Side-chain substitutions in a minibinder for a bacterial acyl-CoA transferase

The starting design was a 69-residue minibinder that laid two helices across a patch of strands and loops on its target, a bacterial acyl-CoA transferase. All the structures and binding outcomes described here were computed, and none was measured.

Target sequence: MSSRREAILGALFQTLDNALDANVRRNEVLPEKVLAAGLVILRDGDPGEPDVTLNPRTEFYAHRVEIEVYVPRDPTGGGEAALDTLLGSIGAALRIDPSLGGLAENLTPSAPETGALAIEGAAPVLTARLVVTVEYLVSDPLSD

Starting design: DVDDFTAAQLRAMIYPLFVLLRDKAAKAKDGQDPRKDATGLSIEETIAILSILAGRYWRLADEERRRNQ

Backbone model:
């Protein structure tokens, strides 16, 4: 049996992988080349400190999951529209089921922080990073 | 009576109470009165209510898991 934390991260990964044309990965390093469809990397992030009650023990997490987004920059200087489209697709994917099949109480994505990455010997890459705060209940930090 | 609620109803009450508890803790950390909101509840009262609801919820969740096996 996987922990509630792991089940949530797996469900998030599957939600993104099922909905997006981009390549979706989990906790992986950025490859040297990003293909035209784009790349989305899910980072497990930080569960943070829970709010806890006792008798019985119940823990409430606001777990900060990170989503990194990479799209190649068009040699003619474009790519911003492709990045915006991919971010919109991520937002739509996350709205399909904010409960993640009943595993979570809520999902709250942040606004993206955008940028660009210069890669030696390759075309530049447009980037975005956002946090998805996942709220969930468990009976202890390592249980399902 | 808490025994009349379904697991889904209990969960729907527990989540907002945890959000409320988080907000009250933040107020207390800032030197503000945690009771000054629409509920009027203290931190201790909020925890007590959560404990009652959570006790029933985990019991029902455990019964449902056993029934579905």
């Amino acid at each position: 049996m996987s922990s509630r934390r792991e089940a949530i991260l797996g469900a998030l990964f599957q939600t993104l992988d099922n909905a997006l044309d981009a390549n979706v990965r989990r906790n992986e390093v950025l490859p040297e080349k990003v293909l035209a469809a784009g790349l989305v990397i899910l980072r497990d992030g930080d569960p943070g400190e829970p709010d806890v009650t006792l008798n019985p023990r119940t823990e409430f997490y606001a777990h900060r999951v990170e989503i990194e987004v990479y799209v190649p920059r068009d040699p003619t200087g474009g790519g911003e529209a492709a990045l915006d489209t991919l971010l919109g697709s991520i937002g739509a994917a996350l709205r399909i089921d904010p409960s993640l099949g009943g595993l979570a109480e809520n999902l709250t994505p942040s606004a993206p922080e955008t940028g660009a990455l210069a890669i030696e010997g390759a075309a530049p890459v447009l980037t975005a990073r956002l946090v998805v705060t996942v709220e969930y209940l468990v009976s202890d930090p390592l249980s399902d | 009576d808490v025994d009349d609620f379904t697991a889904a109803q209990l969960r729907a009450m527990i989540y907002p109470l945890f959000v409320l508890l988080r907000d009250k803790a933040a107020k207390a950390k800032d030197g503000q009165d945690p009771r000054k909101d629409a509920t009027g509840l203290s931190i201790e009262e909020t925890i007590a209510i959560l404990s009652i609801l959570a006790g029933r919820y985990w019991r029902l969740a455990d019964e449902e898991r056993r029934r579905n096996q």

On the binder's first helix, I14, Y15, F18 and V19 covered the area around the target's F60 and L137. Flanking them, R11 and R22 formed salt bridges with the target's E105 and E135, respectively. On the second helix, L50 rested against target T53, S51 hydrogen-bonded to the backbone of target L54, and W58 reached target T58, V138 and S139. Each variant was made from, and compared with, the best design up to that point, called the working design.

1. D1→S replaced the binder's first residue, a loop aspartate with no lasting contact with the target. The predicted verdict for binding was no change. Serine found no partner either, suggesting that the charge at this end of the chain mattered little. The working design kept D1.

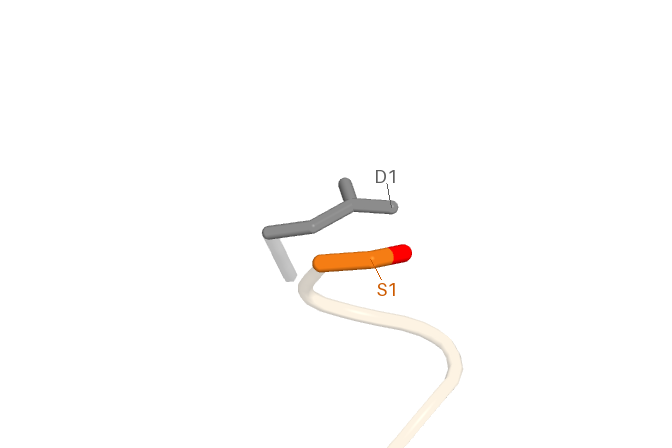
D1→S, with the old side chain in gray and the new one in orange; target residues, blue in close-ups, are too distant to appear here. Only one of the repeated predictions is pictured each time, with dashes for its possible hydrogen bonds; some don't hold up in repeat predictions, and the text doesn't count them.

2. A25→K put a long, positively charged side chain on the first helix, where alanine had made no steady contact. Upon this substitution, the complex was predicted to form far more readily. The lysine made a salt bridge with D51 on a target strand, and the gain probably came from engaging an acidic group that alanine could neither reach nor complement. K25 became part of the working design.

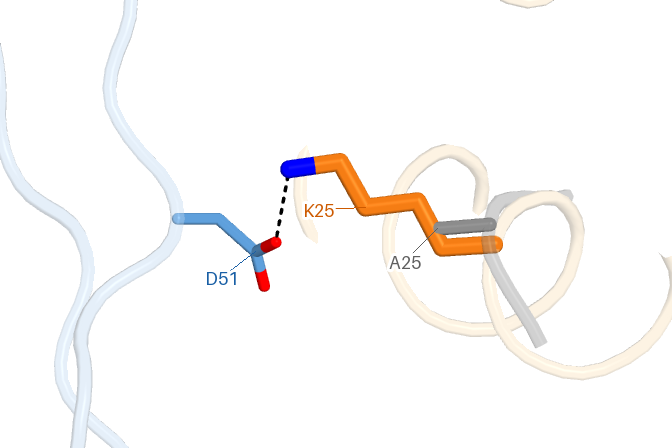
A25→K, shown with target residue D51.

3. F18→N exchanged an aromatic ring on the first helix for a small polar amide. The ring had lain against the target's D51, T53, T58, F60 and L137. In the model, binding was likely to be far poorer. Asparagine held on to F60 alone. The binder also lost the salt bridge from K25 to target D51, along with the packing of R11 against target E105 and of L50 against target T53. A new salt bridge from binder R65 to target D144 apparently could not make up for hollowing out the middle of the interface, and F18 stayed.

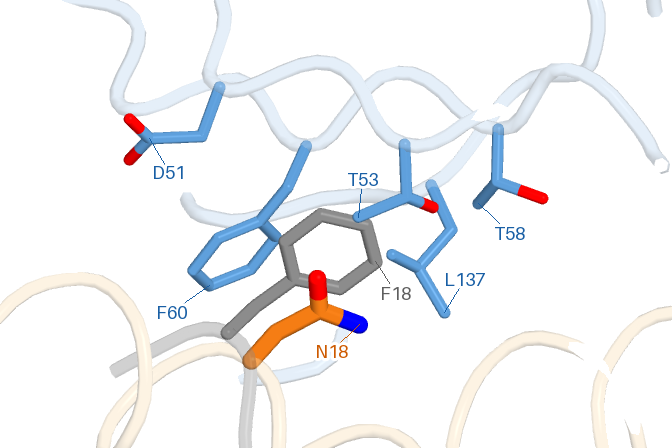
F18→N, shown with target residues D51, T53, T58, F60 and L137.

4. A61→V added bulk at a second-helix position that had no regular contact with the target. Predicted binding went up. Valine did not engage the target either, but one turn along the helix, binder R65 formed a salt bridge with target D144 while also approaching the like-charged target R4. The benefit may have been indirect, through the way this end of the helix sat, though the valine's own contacts offered no explanation. V61 was carried forward.

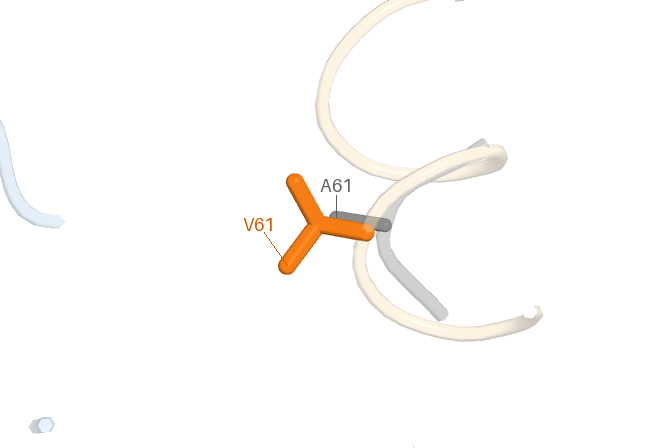
A61→V, with no target residue near enough to be drawn.

5. W58→N shrank a large aromatic residue on the second helix. The tryptophan had hydrogen-bonded to target T58 and pressed against target V138 and S139. Per the model, the substitution probably impaired recognition of the target. Asparagine made a hydrogen bond to S139 but reproduced none of the packing, and binder I47 lost a contact with target T53. A small polar group seemed a poor trade for the broad surface of the ring, so W58 was retained.

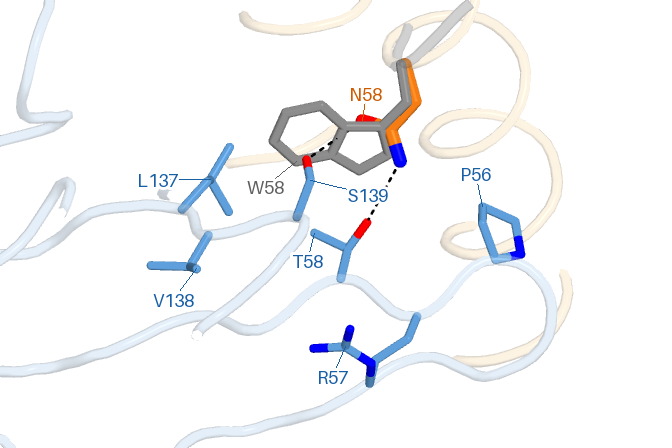
W58→N, shown with target residues P56, R57, T58, L137, V138 and S139.

6. I14→T placed a shorter, more polar residue on the first helix, where isoleucine had nestled against target L137. The predicted outcome was a large loss of affinity. Threonine only grazed L137, and on the second helix, A54 gained contact with target T58 while I47 came away from target T53. Since both side chains branch at the same carbon, the likely difference was isoleucine's extra reach and wholly nonpolar surface, which suit a leucine partner. The variant was dropped.

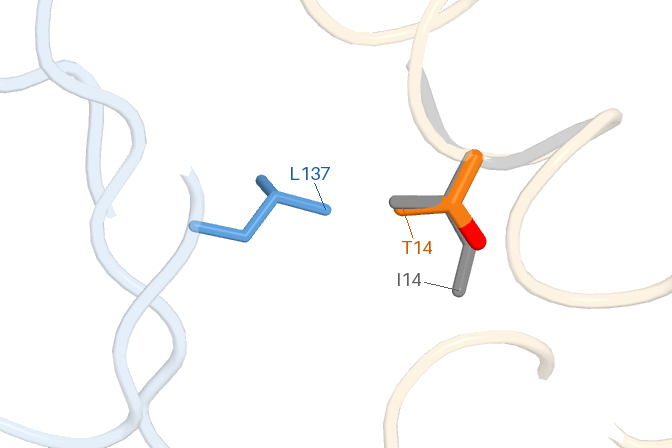
I14→T, shown with target residue L137.

7. G55→I gave a hydrophobic side chain to a second-helix position where glycine had just brushed target P56. With isoleucine introduced, the computed verdict was essentially unchanged binding. Both the new side chain and its binder neighbor A54 settled against P56. There was evidently room beside this target loop, but filling it brought no clear reward, and the working design kept G55.

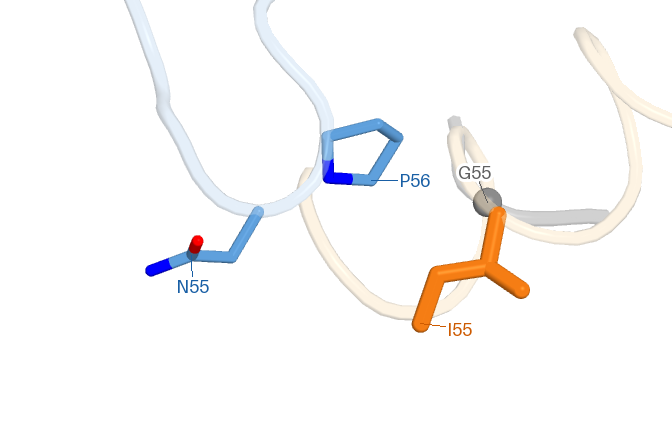
G55→I, shown with target residues N55 and P56.

8. A54→Q lengthened the adjacent binder residue, an alanine that had lightly touched target P56 and T58. With glutamine there, the complex was expected to form far less readily. Yet the new residue packed against both, and hydrogen-bonded to target T53, T58 and the backbone of P56. Binder S51 also gained a hydrogen bond to the backbone of target N55. These contacts did not explain the loss. Perhaps fitting a large polar group into a tight space, away from water, cost more than the bonds returned. A54 remained.

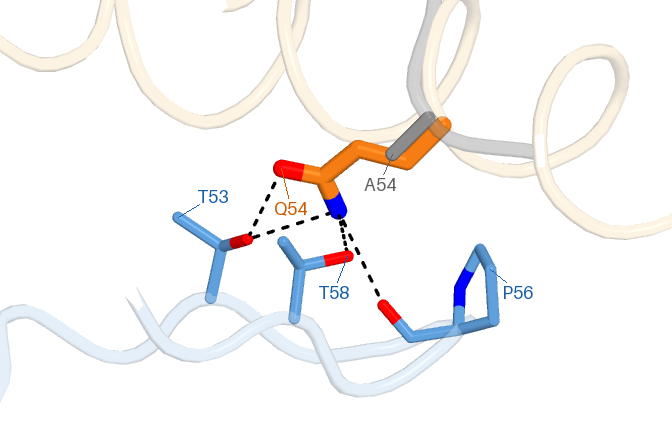
A54→Q, shown with target residues T53, P56 and T58.

9. Y15→F removed the hydroxyl from a first-helix tyrosine that had lain against target F60, E105 and E135 and hydrogen-bonded to E135. Binding was predicted to be much poorer. Phenylalanine preserved the packing and even touched target N106, while binder R11 and R65 no longer sat close to the positive charge of target R4. The hydrogen bond was gone, however, which pointed to the pairing of hydroxyl and carboxylate as an important part of this position's contribution. The tyrosine was kept.

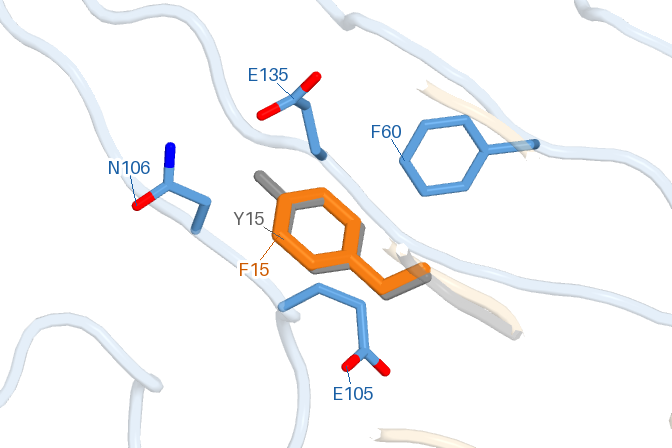
Y15→F, shown with target residues F60, E105, N106 and E135.

10. R11→H altered a first-helix arginine that had packed against target E105 and formed a salt bridge with it. It had also hydrogen-bonded to the backbone of target G102, and lay near target R4. Modelled binding went down sharply. Histidine managed only a hydrogen bond to E105, while binder I47 lost touch with target T53 and binder R65 no longer lay near R4. Being shorter and mostly uncharged, histidine probably could not replace arginine's interactions, and any relief from repulsion by R4 seemed too small to compensate. R11 stayed.

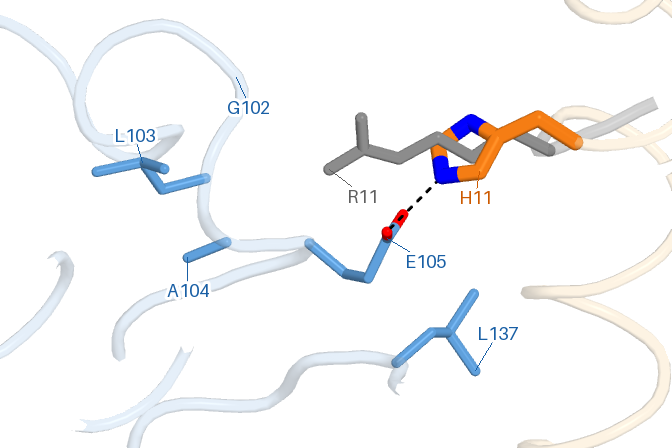
R11→H, shown with target residues G102, L103, A104, E105 and L137.

11. Q9→E introduced a negative charge on the first helix, at a glutamine without a consistent target partner. According to the model, this probably left recognition intact. Glutamate likewise stayed out of the interface, which would explain why the added charge made so little difference. The substitution was not adopted.

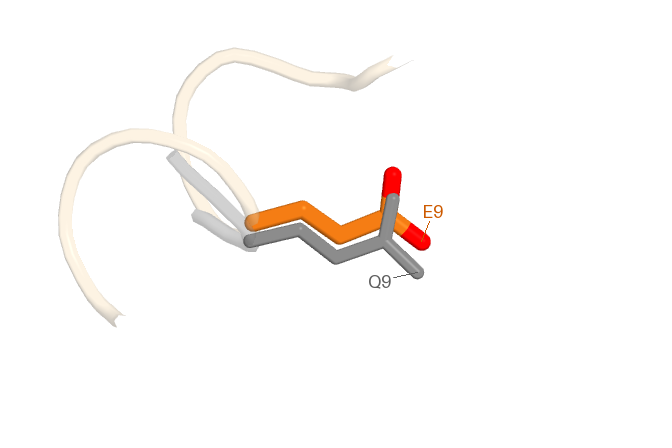
Q9→E, with no target residue close enough to show.

12. L50→I moved the branch point of a second-helix side chain that had rested on target T53. The prediction was a gain of affinity. Isoleucine met the same threonine, and a turn away, binder A54 now packed against target P56. The new shape may have seated the helix more snugly, although the A54 contact had also appeared with G55→I and brought no gain there. I50 joined K25 and V61 in the working design.

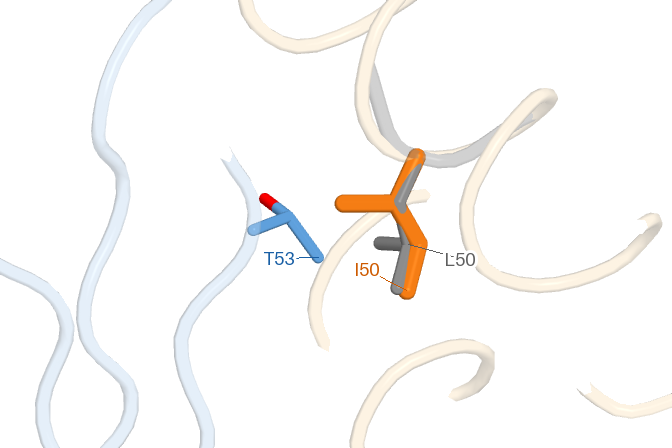
L50→I, shown with target residue T53.

13. F5→Y added a hydroxyl to a ring in the binder's opening loop, which had no stable contact with the target. The model's verdict was that binding would stay about the same. Tyrosine also remained unengaged, presumably because no target group lay within easy reach of its hydroxyl. F5 was left in place.

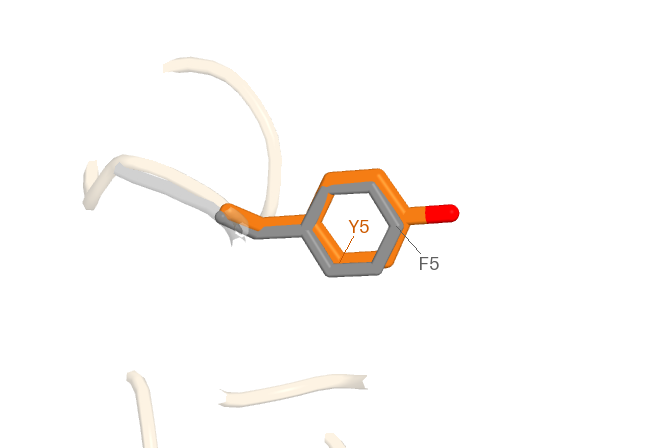
F5→Y, with no target residue in drawing range.

14. R22→M swapped the first-helix arginine that had paired with target E135 for a flexible, uncharged side chain. Upon this substitution, the modelled complex formed less readily. Methionine gave up the salt bridge and leaned on target F60, while binder V19 lost its own contact with that ring. The variant thus appeared to sacrifice a charge pair merely to exchange one nonpolar contact for another. The working design kept R22.

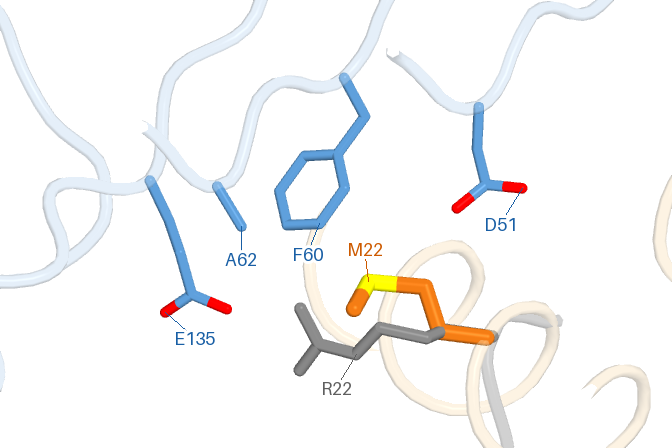
R22→M, shown with target residues D51, F60, A62 and E135.

15. I50→T made the second-helix isoleucine lying against target T53 smaller and more polar. With this change, binding was expected to be poorer. Threonine still touched T53, but binder A54 no longer packed against target P56. Taken with the leucine comparison, this suggested that the position favored both branching near the backbone and a full-sized nonpolar group, a combination that only isoleucine offered among the three. I50 was retained.

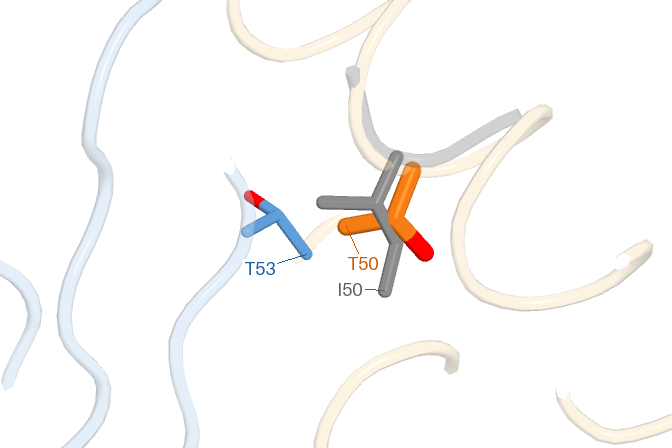
I50→T, shown with target residue T53.

16. F18→I put a branched aliphatic residue in place of the first-helix ring that spanned target D51, T53, T58, F60 and L137. Computed binding fell steeply. Like asparagine before it, isoleucine reached only F60. Around it, binder I14 shifted from target L137 to F60, and binder R11 lost its packing against target E105 and a hydrogen bond to the backbone of target A104. A new salt bridge from binder R22 to target D51 and a contact from binder Y57 to target L137 did not rescue the variant. Hydrophobicity alone seemed insufficient without the ring's width and flat shape, and F18 stayed.

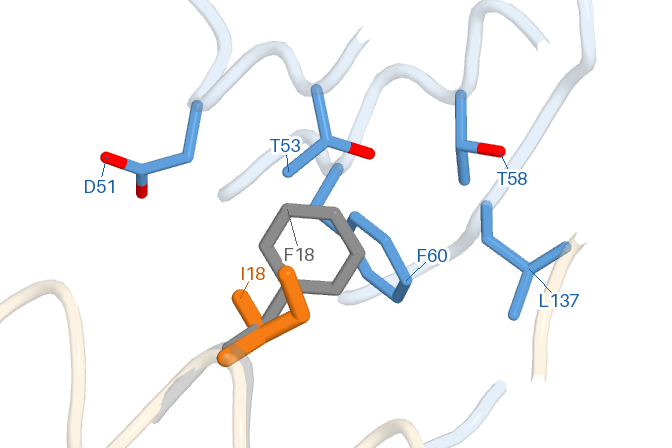
F18→I, shown with target residues D51, T53, T58, F60 and L137.

The best design overall was variant 12, which combined A25→K, A61→V and L50→I. It was predicted to bind far better than the starting design, and its interface was modelled with confidence.

Final design: DVDDFTAAQLRAMIYPLFVLLRDKKAKAKDGQDPRKDATGLSIEETIAIISILAGRYWRLVDEERRRNQ

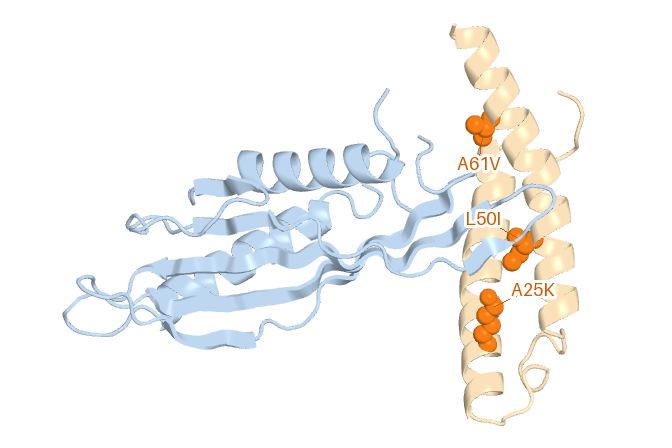
The whole final complex, with the target in pale blue, the binder in pale orange and the side chains that differ from the start as orange spheres.

For this target, the predictions favored a nonpolar center on the binder's first helix, bordered by well-matched polar groups. The center called for a broad aromatic ring at 18, a hydrophobic side chain at 14 long enough to meet target L137, and a tyrosine at 15 to hydrogen-bond with target E135. Around it, long positive side chains at 11, 22 and 25 answered the target's acidic E105, E135 and D51, respectively. On the second helix, the preferred residues were isoleucine at 50 against target T53, a small residue at 54, tryptophan at 58 against target V138 and S139, and valine at 61, which may have helped binder R65 pair with target D144.

The predictions argued against shrinking the nonpolar anchors, removing the hydroxyl at 15 or the charges at 11 and 22, and placing glutamine at 54, however many hydrogen bonds it appeared to add. The substitutions tried at binder positions 1, 5, 9 and 55 made little predicted difference.